# Substitutions in a minibinder against phosphoribosylglycinamide formyltransferase

The target was phosphoribosylglycinamide formyltransferase.

Target sequence: MKNLGILLSGRGSNFEAIARNVQAGEIPARIAVVISNLPAAPGLARAREMGFDARFIPSKGKEREAYDREVVAALKECQVDIVCLAGFMRVLSPYFVREFPNRILNIHPALLPAFPGMDAQKQALEYGVKLTGCTVHLVDEGVDRGPIVCQAVVPVLDDDTVESLSARILKEEHRIYAEAIRLLVEDRIRVEGRRVIPDQPGGGVAAGARERTVP

Starting minibinder sequence: EYPSLGPYMLVEKETDEITKKLGISEKATTKILDETLAKVFEQGSEALFLETFEKELKKVIKRYLKENQ

The two are predicted to dock like this:
């Protein structure tokens, strides 16, 4: 059984969704540790309430790689196989990325490569797109640039606010993040350059439920 | 370089720049940052994080200066 390590800085609604899917058996994995760089992160408190190993590792005043070495040590102590970023508000150093090659997932509330970076839902709304969505991707050394595992398309409605659009996207985030983690845990993908491709086609490995467009 | 900085690294950098100009110690800066983030998370608005952070940071710094200088 694969071990998940969760990194978060804030509320961690995607962490709660991951935890629910693990408990329901939809993700055949164990959450081995939840780490935050912030002592007051609500997601860290939630992890403790749910009975997970929840650790605060302070980041302020530390050089990026020095901090990341502490986090990687904790992840390795807990035998983490797959790292899931759930609102982790720090960019990982090259050191961190190299310690978990193709084993770090992040979710972004846009259809990458559109609207990278902060406030992606606001960017989409103000630009006037009719379709947006969310993206689960592997993490490399760039922000929002790694190979894409799953995407879901979300309509932008004429009366949307940033809040209503973000909520609609978040429902899809919860769904596709669980799907992407399951694919990695079950060894159902491989990475070729920038492309993530099914790896076990004969055993029911169809990518059937992943939505690439809204019908 | 802009690095592939995440939201926390950006607000950490902004806070450091402001508090350094005001003569606030690194330890006090950490407390200011942590308190600001706690207030932001209480509001629950993830979609307007930067705007909310900047608003709360000003309030926390103003209070700190009144109480300590």

All structures and effects described here came from computation, not from laboratory measurement.

## 1. L5V

L5V shortened the binder's Leu5, a loop residue that grazed target Val91. The mutant was a comparable predicted binder and was not kept. Val5 only brushed target Arg64 and Val91, suggesting that neither aliphatic side chain contributed much.

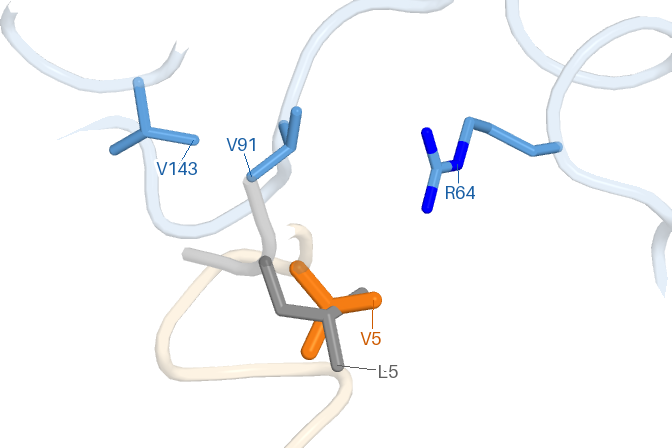
L5V, with the old side chain in gray, the new one in orange, and target Arg64, Val91 and Val143 in blue. Each close-up shows one of several predicted models, with close polar atoms joined by dashes; a bond that most other predictions lack is treated as absent in the text.

## 2. E12S

In the binder's first helix, E12S replaced a glutamate that lay against target Lys60. The result was a poorer predicted binder. It could not be placed reliably on the target, but serine plausibly lacked the reach and negative charge that suit a lysine.

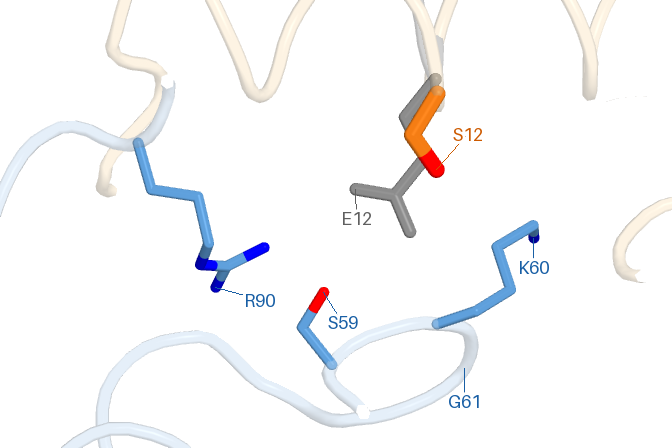
E12S, overlaid on the parent's pose, with target Ser59, Lys60, Gly61 and Arg90.

## 3. L5Q

L5Q put an amide where binder Leu5 had skimmed target Val91. This mutant was a better predicted binder and became the parent sequence. Gln5 touched Val91 just as lightly, while binder Leu48 gained contact with target Lys122. The local contacts did not explain the improvement.

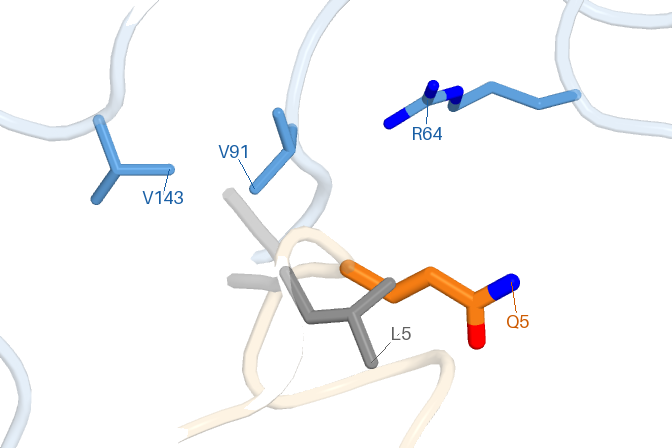
L5Q near target Arg64, Val91 and Val143.

## 4. F49W and L50W

F49W and L50W enlarged neighbors in the binder's third helix that rested on target Met89 and Met118, respectively. The pair made a poorer predicted binder, with no dependable pose. The indole rings may have been too bulky, although neither substitution was tested alone.

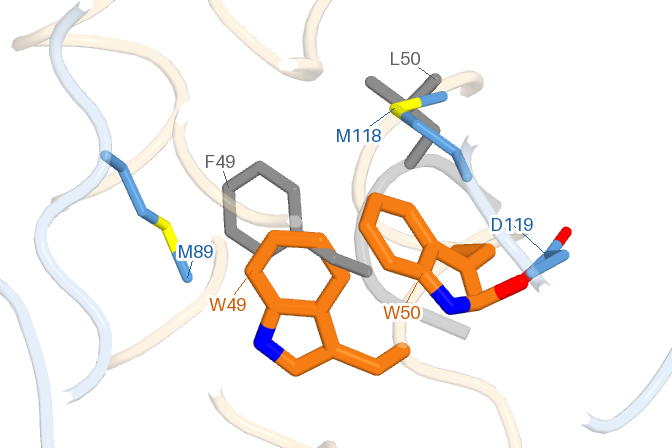
F49W and L50W with target Met89, Met118 and Asp119.

## 5. E26D

E26D shortened Glu26, which sat in the binder's second helix without lasting target contact. A better predicted binder resulted, and the substitution was carried forward. Asp26 also made no stable contact, so the cause was unclear. Elsewhere, binder Glu1 met target Gly12 and hydrogen-bonded to Ser13, while binder Glu46 lost its bond to target Arg11 and binder Leu48 left target Lys122.

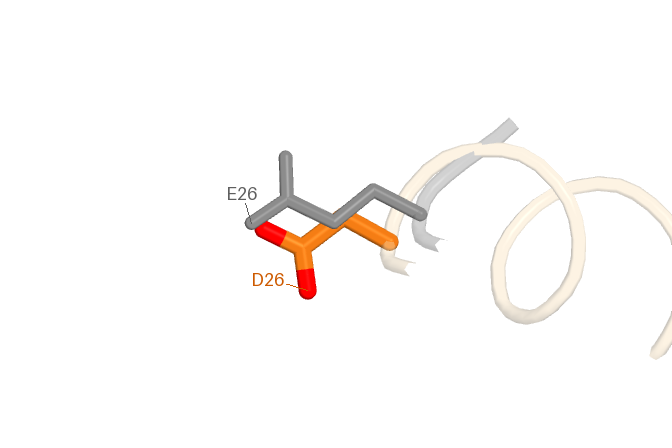
E26D, with no target residue near enough to draw.

## 6. L10V

Leu10, in the binder's first helix, leaned on target Met118 before the substitution L10V. The mutant was a poorer predicted binder. Valine scarcely reached the methionine, and binder Glu1 lost its new contacts, although contacts with target Arg11 and Lys122 returned. Either loss could have mattered.

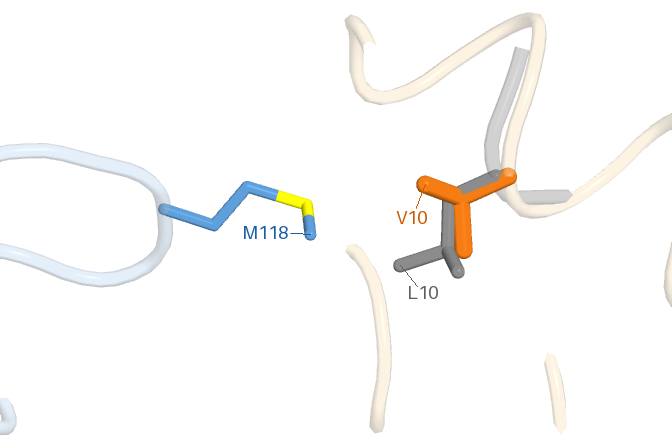
L10V beside target Met118.

## 7. M9E

M9E introduced a charge at binder Met9, which lay against target Arg64, Arg90 and Val91. As a better predicted binder, this mutant became the parent sequence. Glu9 stayed against Arg90 and Val91 and hydrogen-bonded to the latter's backbone. Binder Gln5 also settled against both and bonded to the backbone of target Leu92. A carboxylate probably suited this arginine-flanked stretch of available backbone.

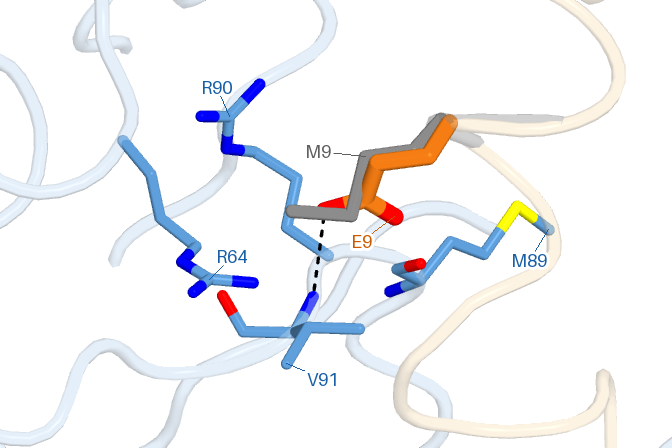
M9E among target Arg64, Met89, Arg90 and Val91.

## 8. E46L

E46L removed the charge from Glu46, a binder loop residue salt-bridged to target Arg11. This gave a poorer predicted binder. Leu46 only grazed target Asp119, and binder Glu1 lost hydrogen bonds to target Ser13 and Asn14. Leucine's inability to pair with the arginine was a likely cause.

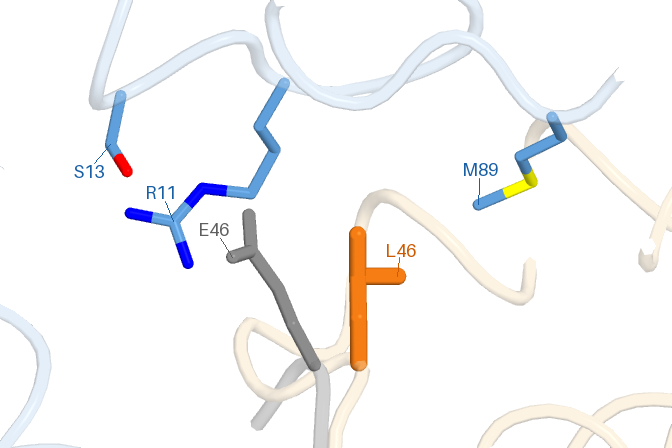
E46L with target Arg11, Ser13 and Met89.

## 9. P3L and P7Q

P3L and P7Q replaced two binder prolines: Pro3 lightly touched target Gly87, Phe88, Met89 and Met118, while Pro7 sat against both methionines. The double mutant was a better predicted binder, and both substitutions were kept. Leu3 packed against Gly87 and Met89, and Gln7 retained the methionine contacts while adding a main-chain hydrogen bond to Met89. Binder Tyr2 moved from target Gly10 and Met89 to Ser166. Proline has no backbone NH to donate, so supplying one may have helped, but neither substitution could be credited separately.

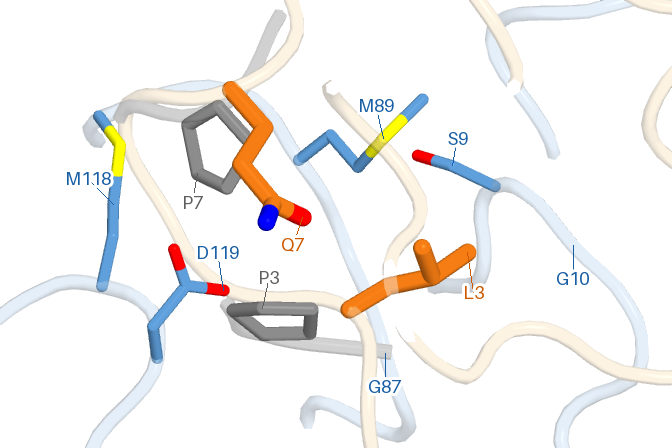
P3L and P7Q with target Gly87, Met89 and Met118.

## 10. L37V

L37V trimmed Leu37, which met target Leu38 from the binder's second helix. Neither a better nor a poorer predicted binder emerged, and the parent sequence stood. Val37 still reached Leu38, which apparently sufficed even though binder Phe41 no longer did.

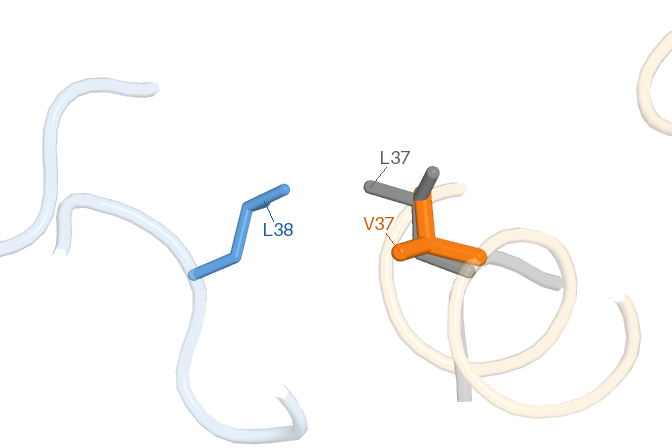
L37V opposite target Leu38.

## 11. Y8E

Y8E replaced binder Tyr8, which nestled against target Leu38, Met89 and Arg90 and shared a main-chain hydrogen bond with Met89. The mutant was a far poorer predicted binder. Glu8 kept that bond, added others to target Asn37 and Ser59, and formed a salt bridge with Arg90. However, it lost Leu38, and binder Glu9 lost its packing on Arg90 and its bond to target Val91. The new polar contacts seemingly could not repay the loss of aromatic packing.

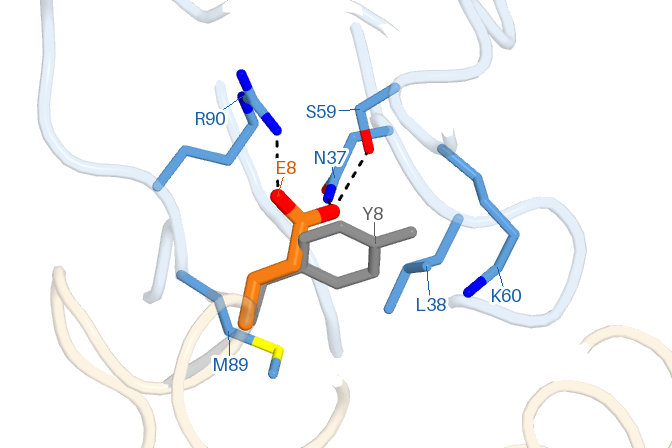
Y8E amid target Asn37, Leu38, Ser59, Met89 and Arg90.

## 12. F41H

Binder Phe41 covered target Gly10, Leu38, Ala40, Ala41 and Pro42, and F41H gave it a smaller, more polar ring. A much poorer predicted binder resulted. His41 bonded to the backbone of target Ser9 but left Leu38 and both alanines, and the binder's N-terminus also shed contacts. This largely nonpolar patch probably needed a hydrophobic partner.

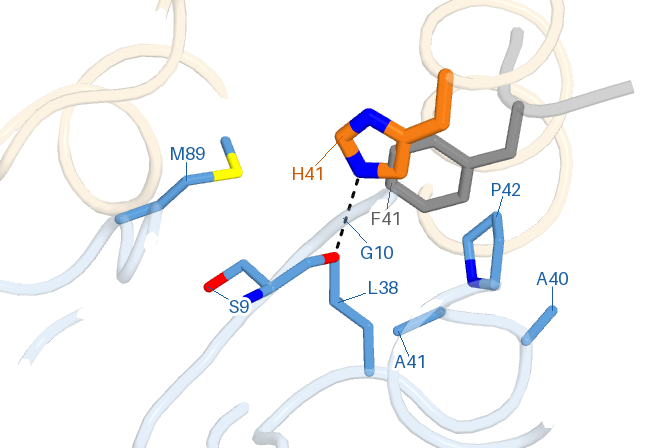
F41H with target Ser9, Gly10, Leu38, Ala40, Ala41 and Pro42.

## 13. L10V and S45K

L10V, at the binder leucine resting on target Met118, was combined with S45K, at a loop serine without persistent target contact. Together they made a better predicted binder, which became the parent sequence. Val10 held on to Met118, Lys45 found no regular partner, and binder Leu48 gained target Val162 and Glu163. L10V alone had been unfavorable in an earlier parent sequence, so the difference could have reflected Lys45, the intervening substitutions, or both.

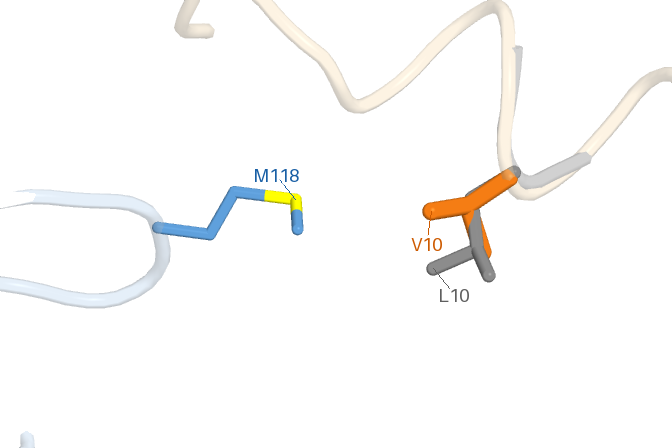
L10V next to target Met118.

## 14. L37F

L37F placed a ring where binder Leu37 touched target Leu38. The mutant was about as good a predicted binder as the parent sequence and was not adopted. Phe37 reached target Met89 as well as Leu38, and binder Tyr8 gained hydrogen bonds to target Ser59 and Lys60. Position 37 appeared tolerant of hydrophobic side chains of different sizes.

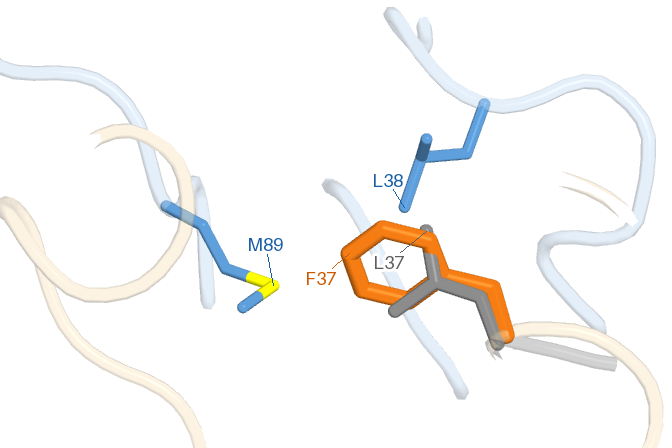
L37F against target Leu38 and Met89.

## 15. Q5F and E46D

Q5F replaced binder Gln5, which by now contacted target Leu85, Arg90 and Val91 and bonded to the backbones of Phe88 and Arg90. E46D shortened binder Glu46, which lay along target Arg11 and bonded to its backbone. The combination was a poorer predicted binder. Phe5 extended its packing to target Asn106 and Val143 but lacked the hydrogen bonds, and Asp46 hardly reached Arg11. Lost bonds at either site may have been responsible.

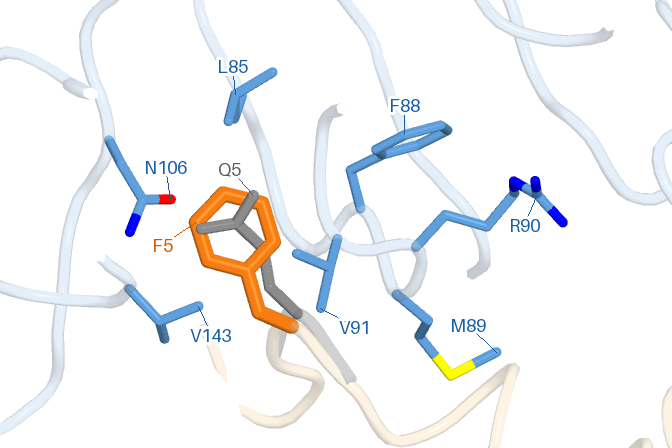
Q5F with target Leu85, Phe88, Arg90, Val91, Asn106 and Val143.

## 16. E46S

E46S changed only binder Glu46, the partner of target Arg11. It yielded a poorer predicted binder. Ser46 made no lasting contact, and binder Glu1 lost its bonds to the backbones of target Ser13 and Asn14, lying near the like charge of target Glu173. Together with E46L, this suggested that position 46 needed both reach and polarity.

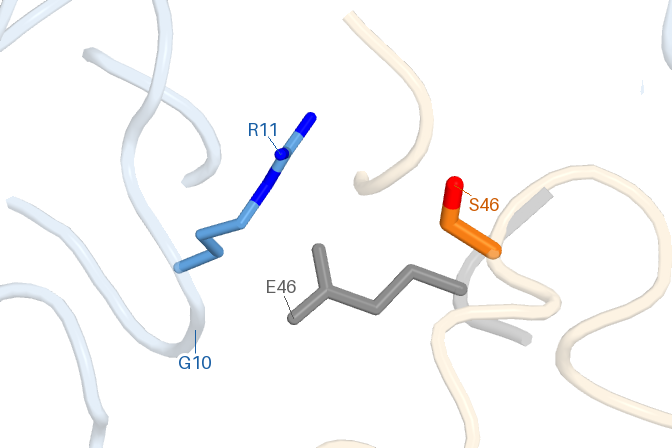
E46S near target Gly10 and Arg11.

## 17. E12R

E12R reversed the charge of binder Glu12, which touched target Lys60 and bonded to the backbone of Gly61. The mutant proved a poorer predicted binder. Arg12 had no stable partner, and Lys60 lost both its salt bridge to binder Asp16 and its contact with binder Leu33. Repulsion between arginine and lysine was a plausible reason.

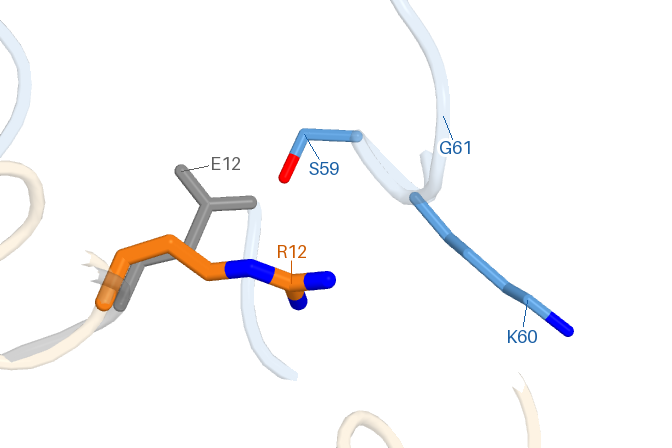
E12R with target Ser59, Lys60 and Gly61.

## 18. Y8M and F41D

Y8M and F41D removed two binder rings: Tyr8 on target Leu38, Met89 and Arg90, and Phe41 on the patch around target Ala40. The outcome was a far poorer predicted binder. Met8 preserved the tyrosine's contacts, whereas Asp41 retained only target Pro42. A charge facing the nonpolar patch seemed the likelier cause, although the substitutions were not separated.

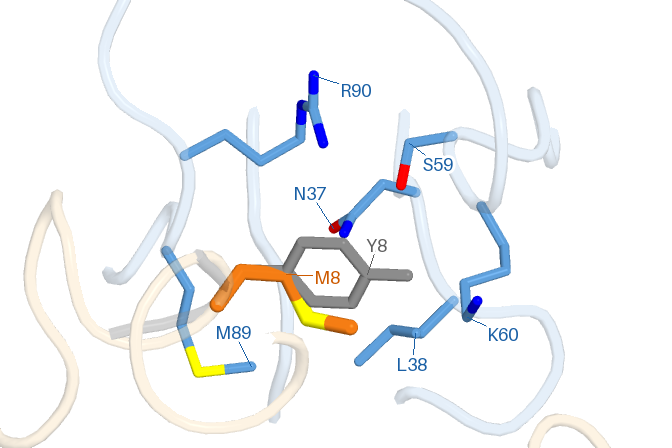
Y8M among target Leu38, Met89 and Arg90.

## The final design and what the target favored

The best design was mutant 13, a far better predicted binder than the starting sequence, with a confidently modelled interface. It carried P3L, L5Q, P7Q, M9E, L10V, E26D and S45K.

Final sequence: EYLSQGQYEVVEKETDEITKKLGISDKATTKILDETLAKVFEQGKEALFLETFEKELKKVIKRYLKENQ

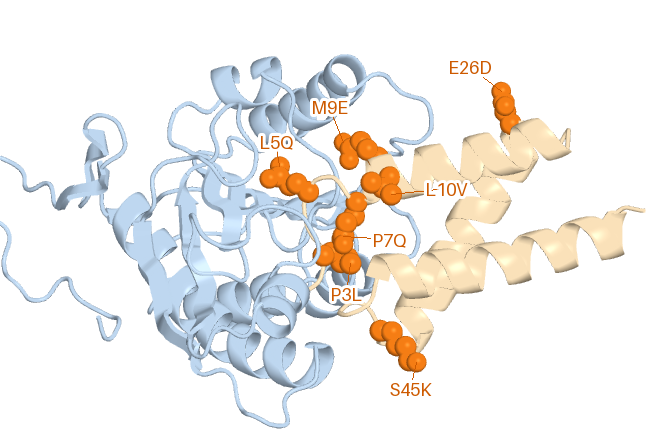
The final complex, with the target in pale blue, the binder in pale orange and the substituted side chains as orange spheres.

The predictions favored aromatic packing at the heart of the interface: binder Tyr8 against target Leu38, Met89 and Arg90, and binder Phe41 over target Gly10, Leu38 and Ala40 to Pro42. Nearby, binder position 37 accepted valine, leucine or phenylalanine. Hydrogen bonds to the target backbone from Phe88 to Val91 came from binder Gln5, Glu9 and the main chain of residues 6 to 8.

Around this core, the predictions favored glutamates at binder positions 9, 12 and 46, facing target Arg64, Lys60 and Arg11, respectively. They disfavored serine or arginine at 12, serine or leucine at 46, and paired tryptophans at 49 and 50. The changes most to be avoided were those putting small polar or charged side chains at 8 or 41, even when new hydrogen bonds formed.